A histidine on one of the target's helices sat in the middle of this binding site, where the first and third helices of a 78-residue minibinder both reached it. The target was a pyrin domain-containing protein from Durocryptodira, and the sequence used may represent a single domain. All structures and binding outcomes described here were computed, not measured.

Target sequence: MIKNHLLDTLKNLLEAEMKEFKSKLTDIKLEKGYHSHVPRCDLEKADAVELTELLISHYGEHYAVRVTTMVLDAINQRDRAERLRRATVAGQE

Starting binder: QKEELEKEIEKELEEFDEVLVKDLKFFANFSEKELREIRREFRREMRRELRRSGLKEKPKVIADEFKSRVLEEKARRQ

Backbone model:
Amino acid sequence: MIKNHLLDTLKNLLEAEMKEFKSKLTDIKLEKGYHSHVPRCDLEKADAVELTELLISHYGEHYAVRVTTMVLDAINQRDRAERLRRATVAGQE
Amino acid sequence: QKEELEKEIEKELEEFDEVLVKDLKFFANFSEKELREIRREFRREMRRELRRSGLKEKPKVIADEFKSRVLEEKARRQ
């Protein structure tokens, strides 16, 4: 469920928006328990499916969503960030 | 040695305690009583797993599995 919402959000980014997303993802401020960003070499050629899997494997399902909303907000994609947040809130079925 | 292990465990708990609460609040509405009980259970489980593995188990994996269980229980009760 969360994975599908993450994928849906990322696959709808335009090519330029995806480049911005990946760039910001490499330097966004992380919560203290997370000591490293997803490596640039893994991100460079990742499509939306691969990027979704990288985020979940690297951050876990829950923090991956929060990090994604933070990055979307930082690249001026607040509408997409809010849609993802609403889709993943418990009781949204 | 054991003292160094315990210091590292407490560091991980401190770091992930804040993330735990933020993630839970992002995904569901919890009362303060629920959060206190969840935090206590989280710390107990994290300590147990990190001590058992000698820090070989990754804290983020333990935390993510714990959050999944808590959120599934919350959704089922709604």

That histidine, H62, met the binder's D23 and F27 from helix 1, and D64, K67 and L71 from helix 3. Beside it, binder F26 and F27 lay against the surface around target V65. Earlier in helix 1, binder E15, F16 and V19 followed a target loop containing E31, K32, G33 and Y34. Each variant below made one edit to the working design, meaning the best design so far, which at first was the starting binder.

## Variant 1: E15Y

With E15Y applied to the binder, predicted binding stayed about flat. The original glutamate in helix 1 rested against target K32, and the larger tyrosine extended that contact to G33 and H35. Binder K22 also settled against target E31. Covering more of this loop brought no evident benefit, so the working design kept E15.

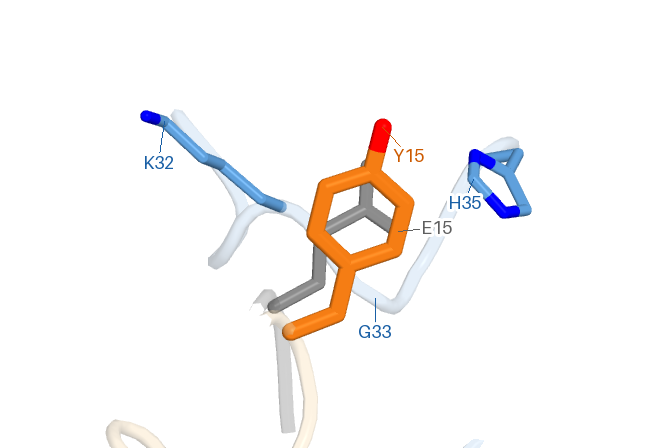
E15Y, with the old side chain in gray, the new one in orange, and target K32, G33 and H35 in blue. Dashes in these pictures mark polar contacts in a single prediction; only those that persist from model to model count as bonds in the text.

## Variant 2: E15L

In the model, the E15L variant looked like neither a better nor a worse binder than the working design. Leucine leaned on target K32 just as glutamate had. That an uncharged side chain could stand in suggested that glutamate was gaining little from its charge here. The edit was left behind.

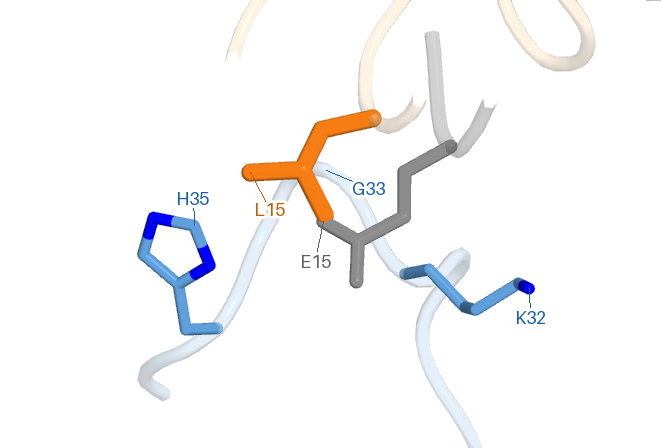
E15L beside target K32, G33 and H35.

## Variant 3: E15D

On this prediction, E15D made binding stronger. Aspartate kept the contact with target K32, and farther along helix 1, binder D23 gained one with target Y63. The shorter acid may have held its charge more favorably near the lysine, although no new salt bridge appeared to confirm that. E15D entered the working design.

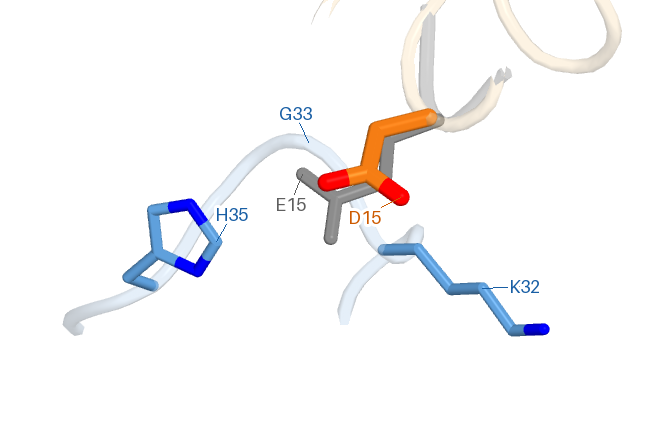
E15D beside target K32, G33 and H35.

## Variant 4: K67V

When K67V was applied, predicted binding went up. Both lysine and valine at this helix 3 position lay against target H62. Elsewhere, binder D23 lost its contacts with target H62 and Y63, and binder L71 drew back from H62. A compact, nonpolar valine may have offset those losses by meeting the histidine ring without a long, charged chain to hold in place. The working design now carried E15D and K67V.

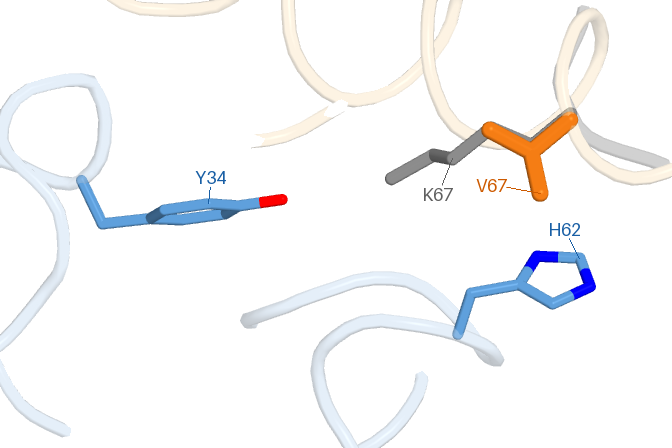
K67V with target Y34 and H62.

## Variant 5: L71S

The L71S variant was predicted to be a far worse binder than the working design. By now this helix 3 leucine only grazed target H62, and serine made similarly faint contact with target A90. Binder F27 gained a contact with target R66, and binder E18 moved clear of the like charge on target E31. None of this explained so large a drop, though leucine may have helped support the binder's own structure. L71 stayed.

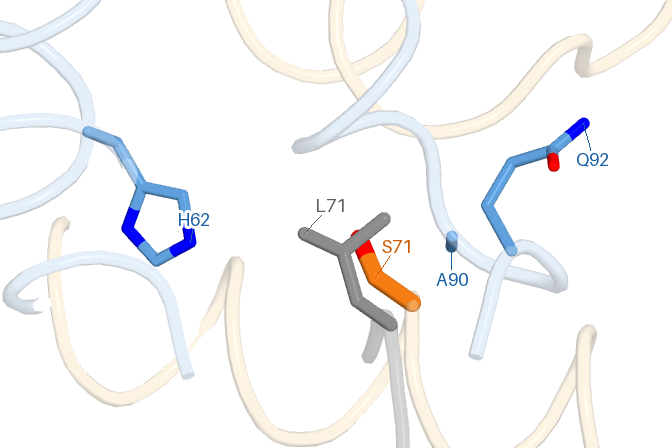
L71S with target H62, A90 and Q92.

## Variant 6: F27L

According to the prediction, F27L made binding much weaker. The phenylalanine on helix 1 had nestled against target H62, V65 and T88. With leucine, the binder could not be placed reliably, leaving no new contacts to interpret. Leucine is hydrophobic too, so the site probably needed the size or flat face of the ring. The edit was dropped.

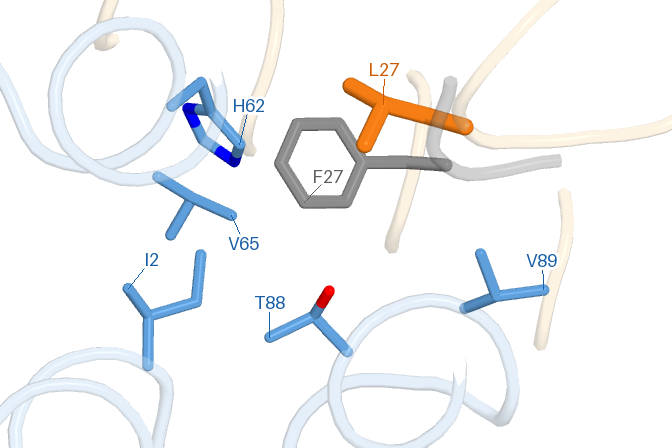
F27L laid onto the earlier design's pose, with target I2, H62, V65, T88 and V89.

## Variant 7: D64S

With D64S in place, computed binding fell sharply. The aspartate on helix 3 had touched target G60 and formed hydrogen bonds with the backbone of E61 and H62, as well as the H62 side chain, despite the nearby negative charge of E61. Serine merely brushed these residues and was probably too short to make the same bonds. The working design kept D64.

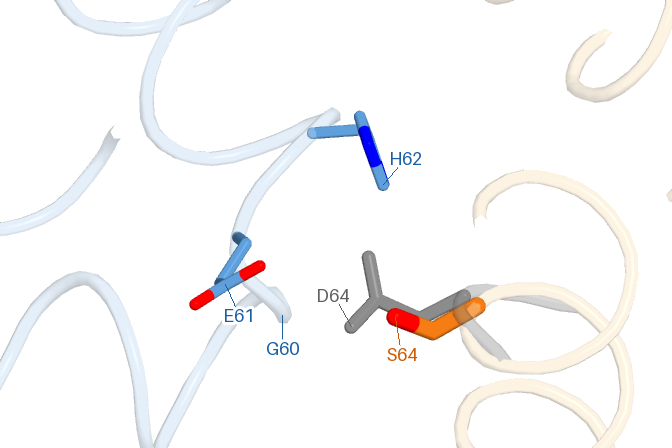
D64S facing target G60, E61 and H62.

## Variant 8: D64N

The D64N variant looked like a far worse binder than the working design in the model. Asparagine gave up aspartate's hydrogen bonds and bonded instead to target Y34 and the backbone of Y59. Binder L71 regained target H62, while binder K22 lost its packing against target E31.

Asparagine is nearly the size of aspartate, but it is neutral and replaces an accepting oxygen with a donor group. Length alone therefore seemed insufficient, and the edit was set aside.

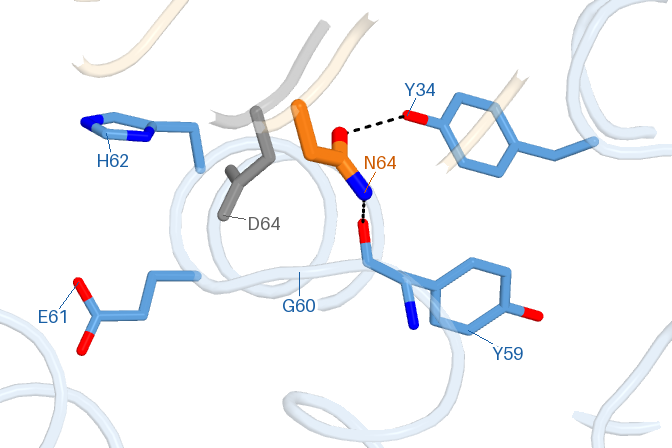
D64N among target Y34, Y59, G60, E61 and H62.

## Variant 9: F27A

On this prediction, F27A weakened binding greatly. Alanine removed the whole ring that had covered target H62, V65 and T88, and no dependable arrangement of the complex emerged. A methyl group presumably left too much of that space unfilled. F27 remained.

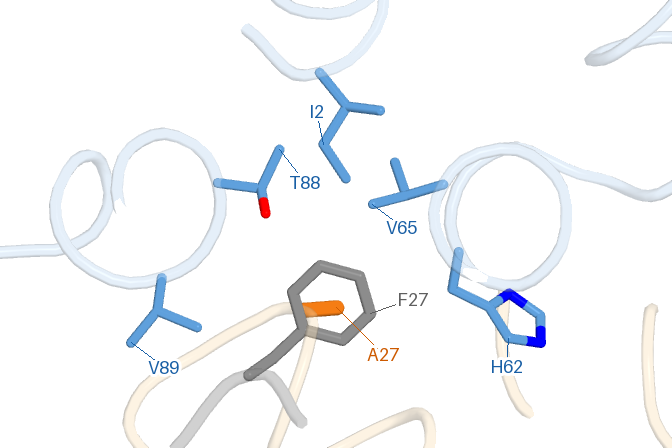
F27A with target I2, H62, V65, T88 and V89.

## Variant 10: D64A

When D64A was applied, predicted binding went down. Alanine lost the hydrogen bonds to target E61 and H62 and only skimmed G60, while binder L71 returned to target H62. The penalty was milder than with serine or asparagine, for reasons the contacts did not settle. All three replacements lost the same hydrogen bonds, which pointed to the carboxylate as the useful feature. D64 was retained.

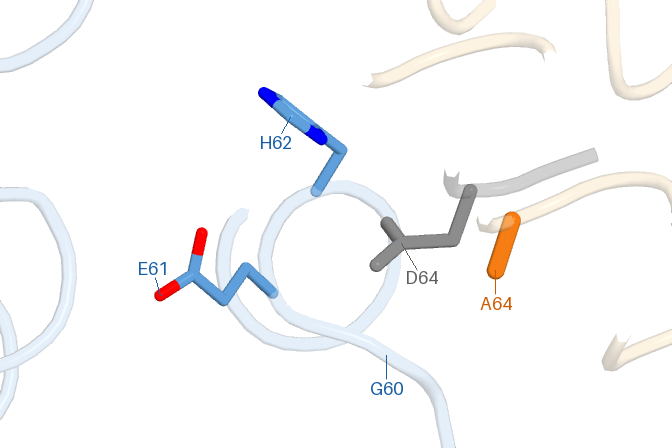
D64A facing target G60, E61 and H62.

## Variant 11: P59G

The P59G variant was predicted to bind about as well as the working design. Neither proline nor glycine at this helix 3 position made a lasting contact with the target. Proline restricts the backbone and glycine frees it, so rigidity here appeared to matter little to the interface. The working design was unchanged.

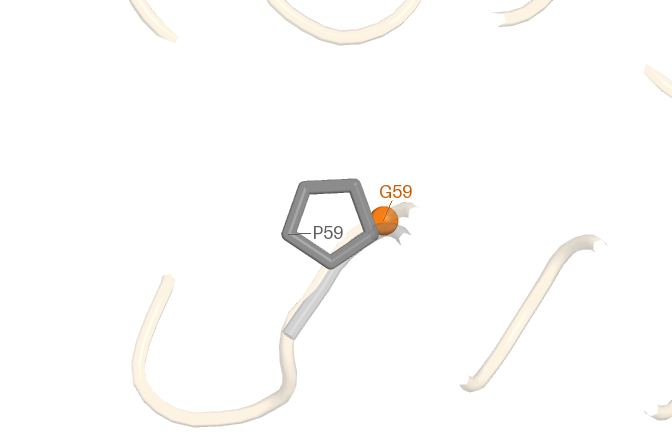
P59G, with no target residue near enough to be drawn.

## Variant 12: S68E

By the model's estimate, S68E made binding weaker. The small serine on helix 3 had made only glancing contact with target H62. Glutamate lay more fully against the histidine, but it also brought a negative charge close to target E61. Repulsion probably outweighed the added contact, since this acid, unlike binder D64, made no compensating hydrogen bonds with the target. S68 stayed.

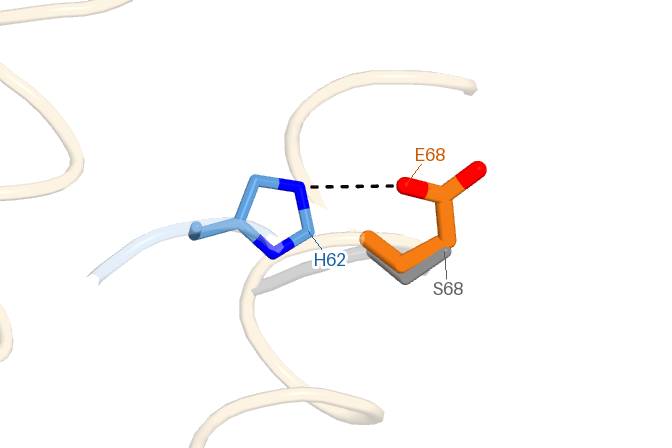
S68E next to target H62.

## Variant 13: F26V

With F26V applied, predicted binding dropped steeply. This helix 1 phenylalanine had spanned target V65, R66, T69 and R85, and the valine version yielded no trustworthy placement on the target. An aromatic ring can lie along arginine side chains as well as against nonpolar groups. Valine likely lacked that reach, and it is also less comfortable in a helix. The edit was discarded.

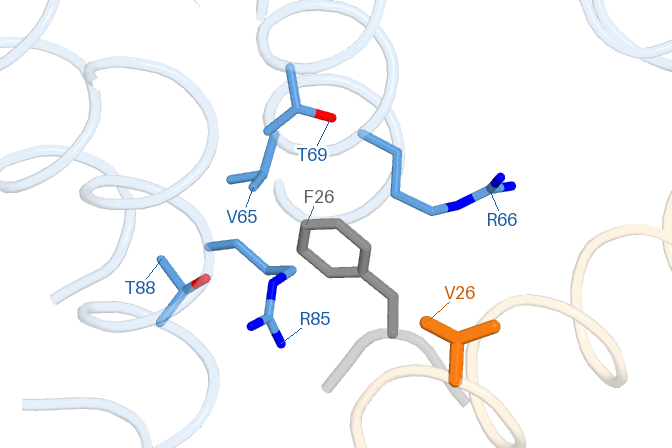
F26V laid onto the earlier design's pose, with target V65, R66, T69, R85 and T88.

## Variant 14: F27E

As modelled, the F27E variant looked like a much poorer binder than the working design. A charged side chain replaced the ring that had met target H62, V65 and T88, and the binder's position again became uncertain. Burying a carboxylate would be costly, but the results with leucine and alanine suggested that losing the ring was damaging enough. The working design kept F27.

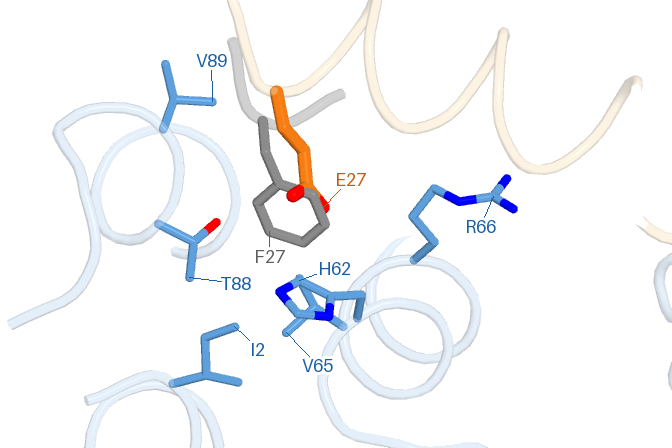
F27E with target I2, H62, V65, R66, T88 and V89.

## Variant 15: Q1S

On this prediction, Q1S strengthened binding. The position sat in a loop at the binder's N-terminus, where neither glutamine nor serine held a steady contact with the target. The interface contacts thus offered no explanation for the gain. Q1S joined E15D and K67V in the working design.

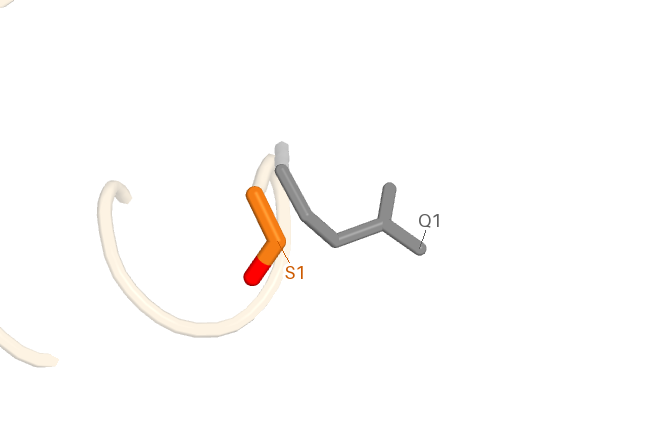
Q1S, with no target residue close enough to be shown.

## Variant 16: K60Y

When K60Y was applied, computed binding stayed roughly level. The lysine on helix 3 had rested on target Y34 and formed a hydrogen bond with the backbone of H58. Tyrosine kept the Y34 contact, added packing against target H58 and Y59, and bonded to the backbone of S57 instead. One set of interactions seemed to have been traded for another of similar worth, and K60 was kept.

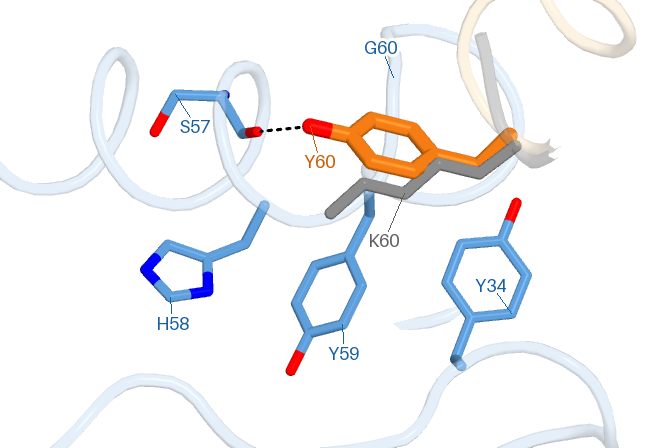
K60Y among target Y34, S57, H58, Y59 and G60.

## The final design

The best design overall combined Q1S, E15D and K67V. It was predicted to bind far better than the starting binder, and its interface was modelled with confidence.

Final binder: SKEELEKEIEKELEDFDEVLVKDLKFFANFSEKELREIRREFRREMRRELRRSGLKEKPKVIADEFVSRVLEEKARRQ

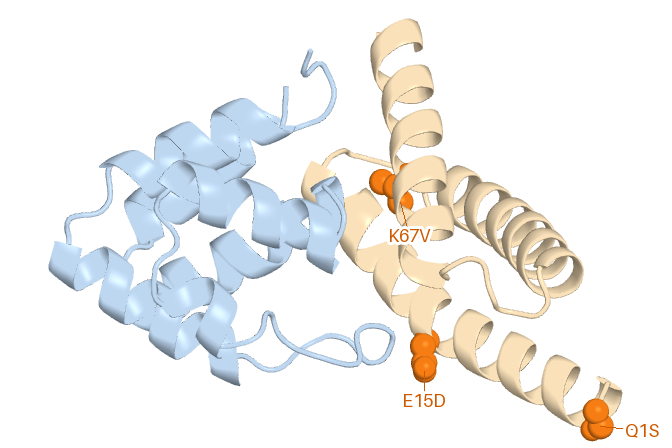
The whole final complex, with the target in pale blue, the binder in pale orange, and the side chains that differ from the start as orange spheres.

## What this target wanted from a binder

The predictions favored a pair of phenylalanines on helix 1 and an aspartate on helix 3. Binder F26 covered target V65, R66, T69 and R85, while binder F27 met target H62, V65 and T88 and made a backbone hydrogen bond with A90. Binder D64 supplied a carboxylate for hydrogen bonds with target E61 and H62. Every replacement tried at these positions lowered predicted binding.

Around that core, the models preferred a compact nonpolar valine at binder position 67, against target H62, and a short acid at position 15, beside target K32. Leucine was strongly favored over serine at binder position 71 despite its scant contact, and position 60 accepted either lysine or tyrosine. The final model also retained salt bridges from binder K22 to target E31 and from binder D23 to target R66, along with binder F16 and V19 against target Y34, though no edit tested these positions.

The predictions argued against shrinking either phenylalanine, neutralizing binder D64, or adding an acid at position 68 near target E61. They gave no reward for bulk alone, since tyrosines at binder positions 15 and 60 touched more of the target without improving expected binding.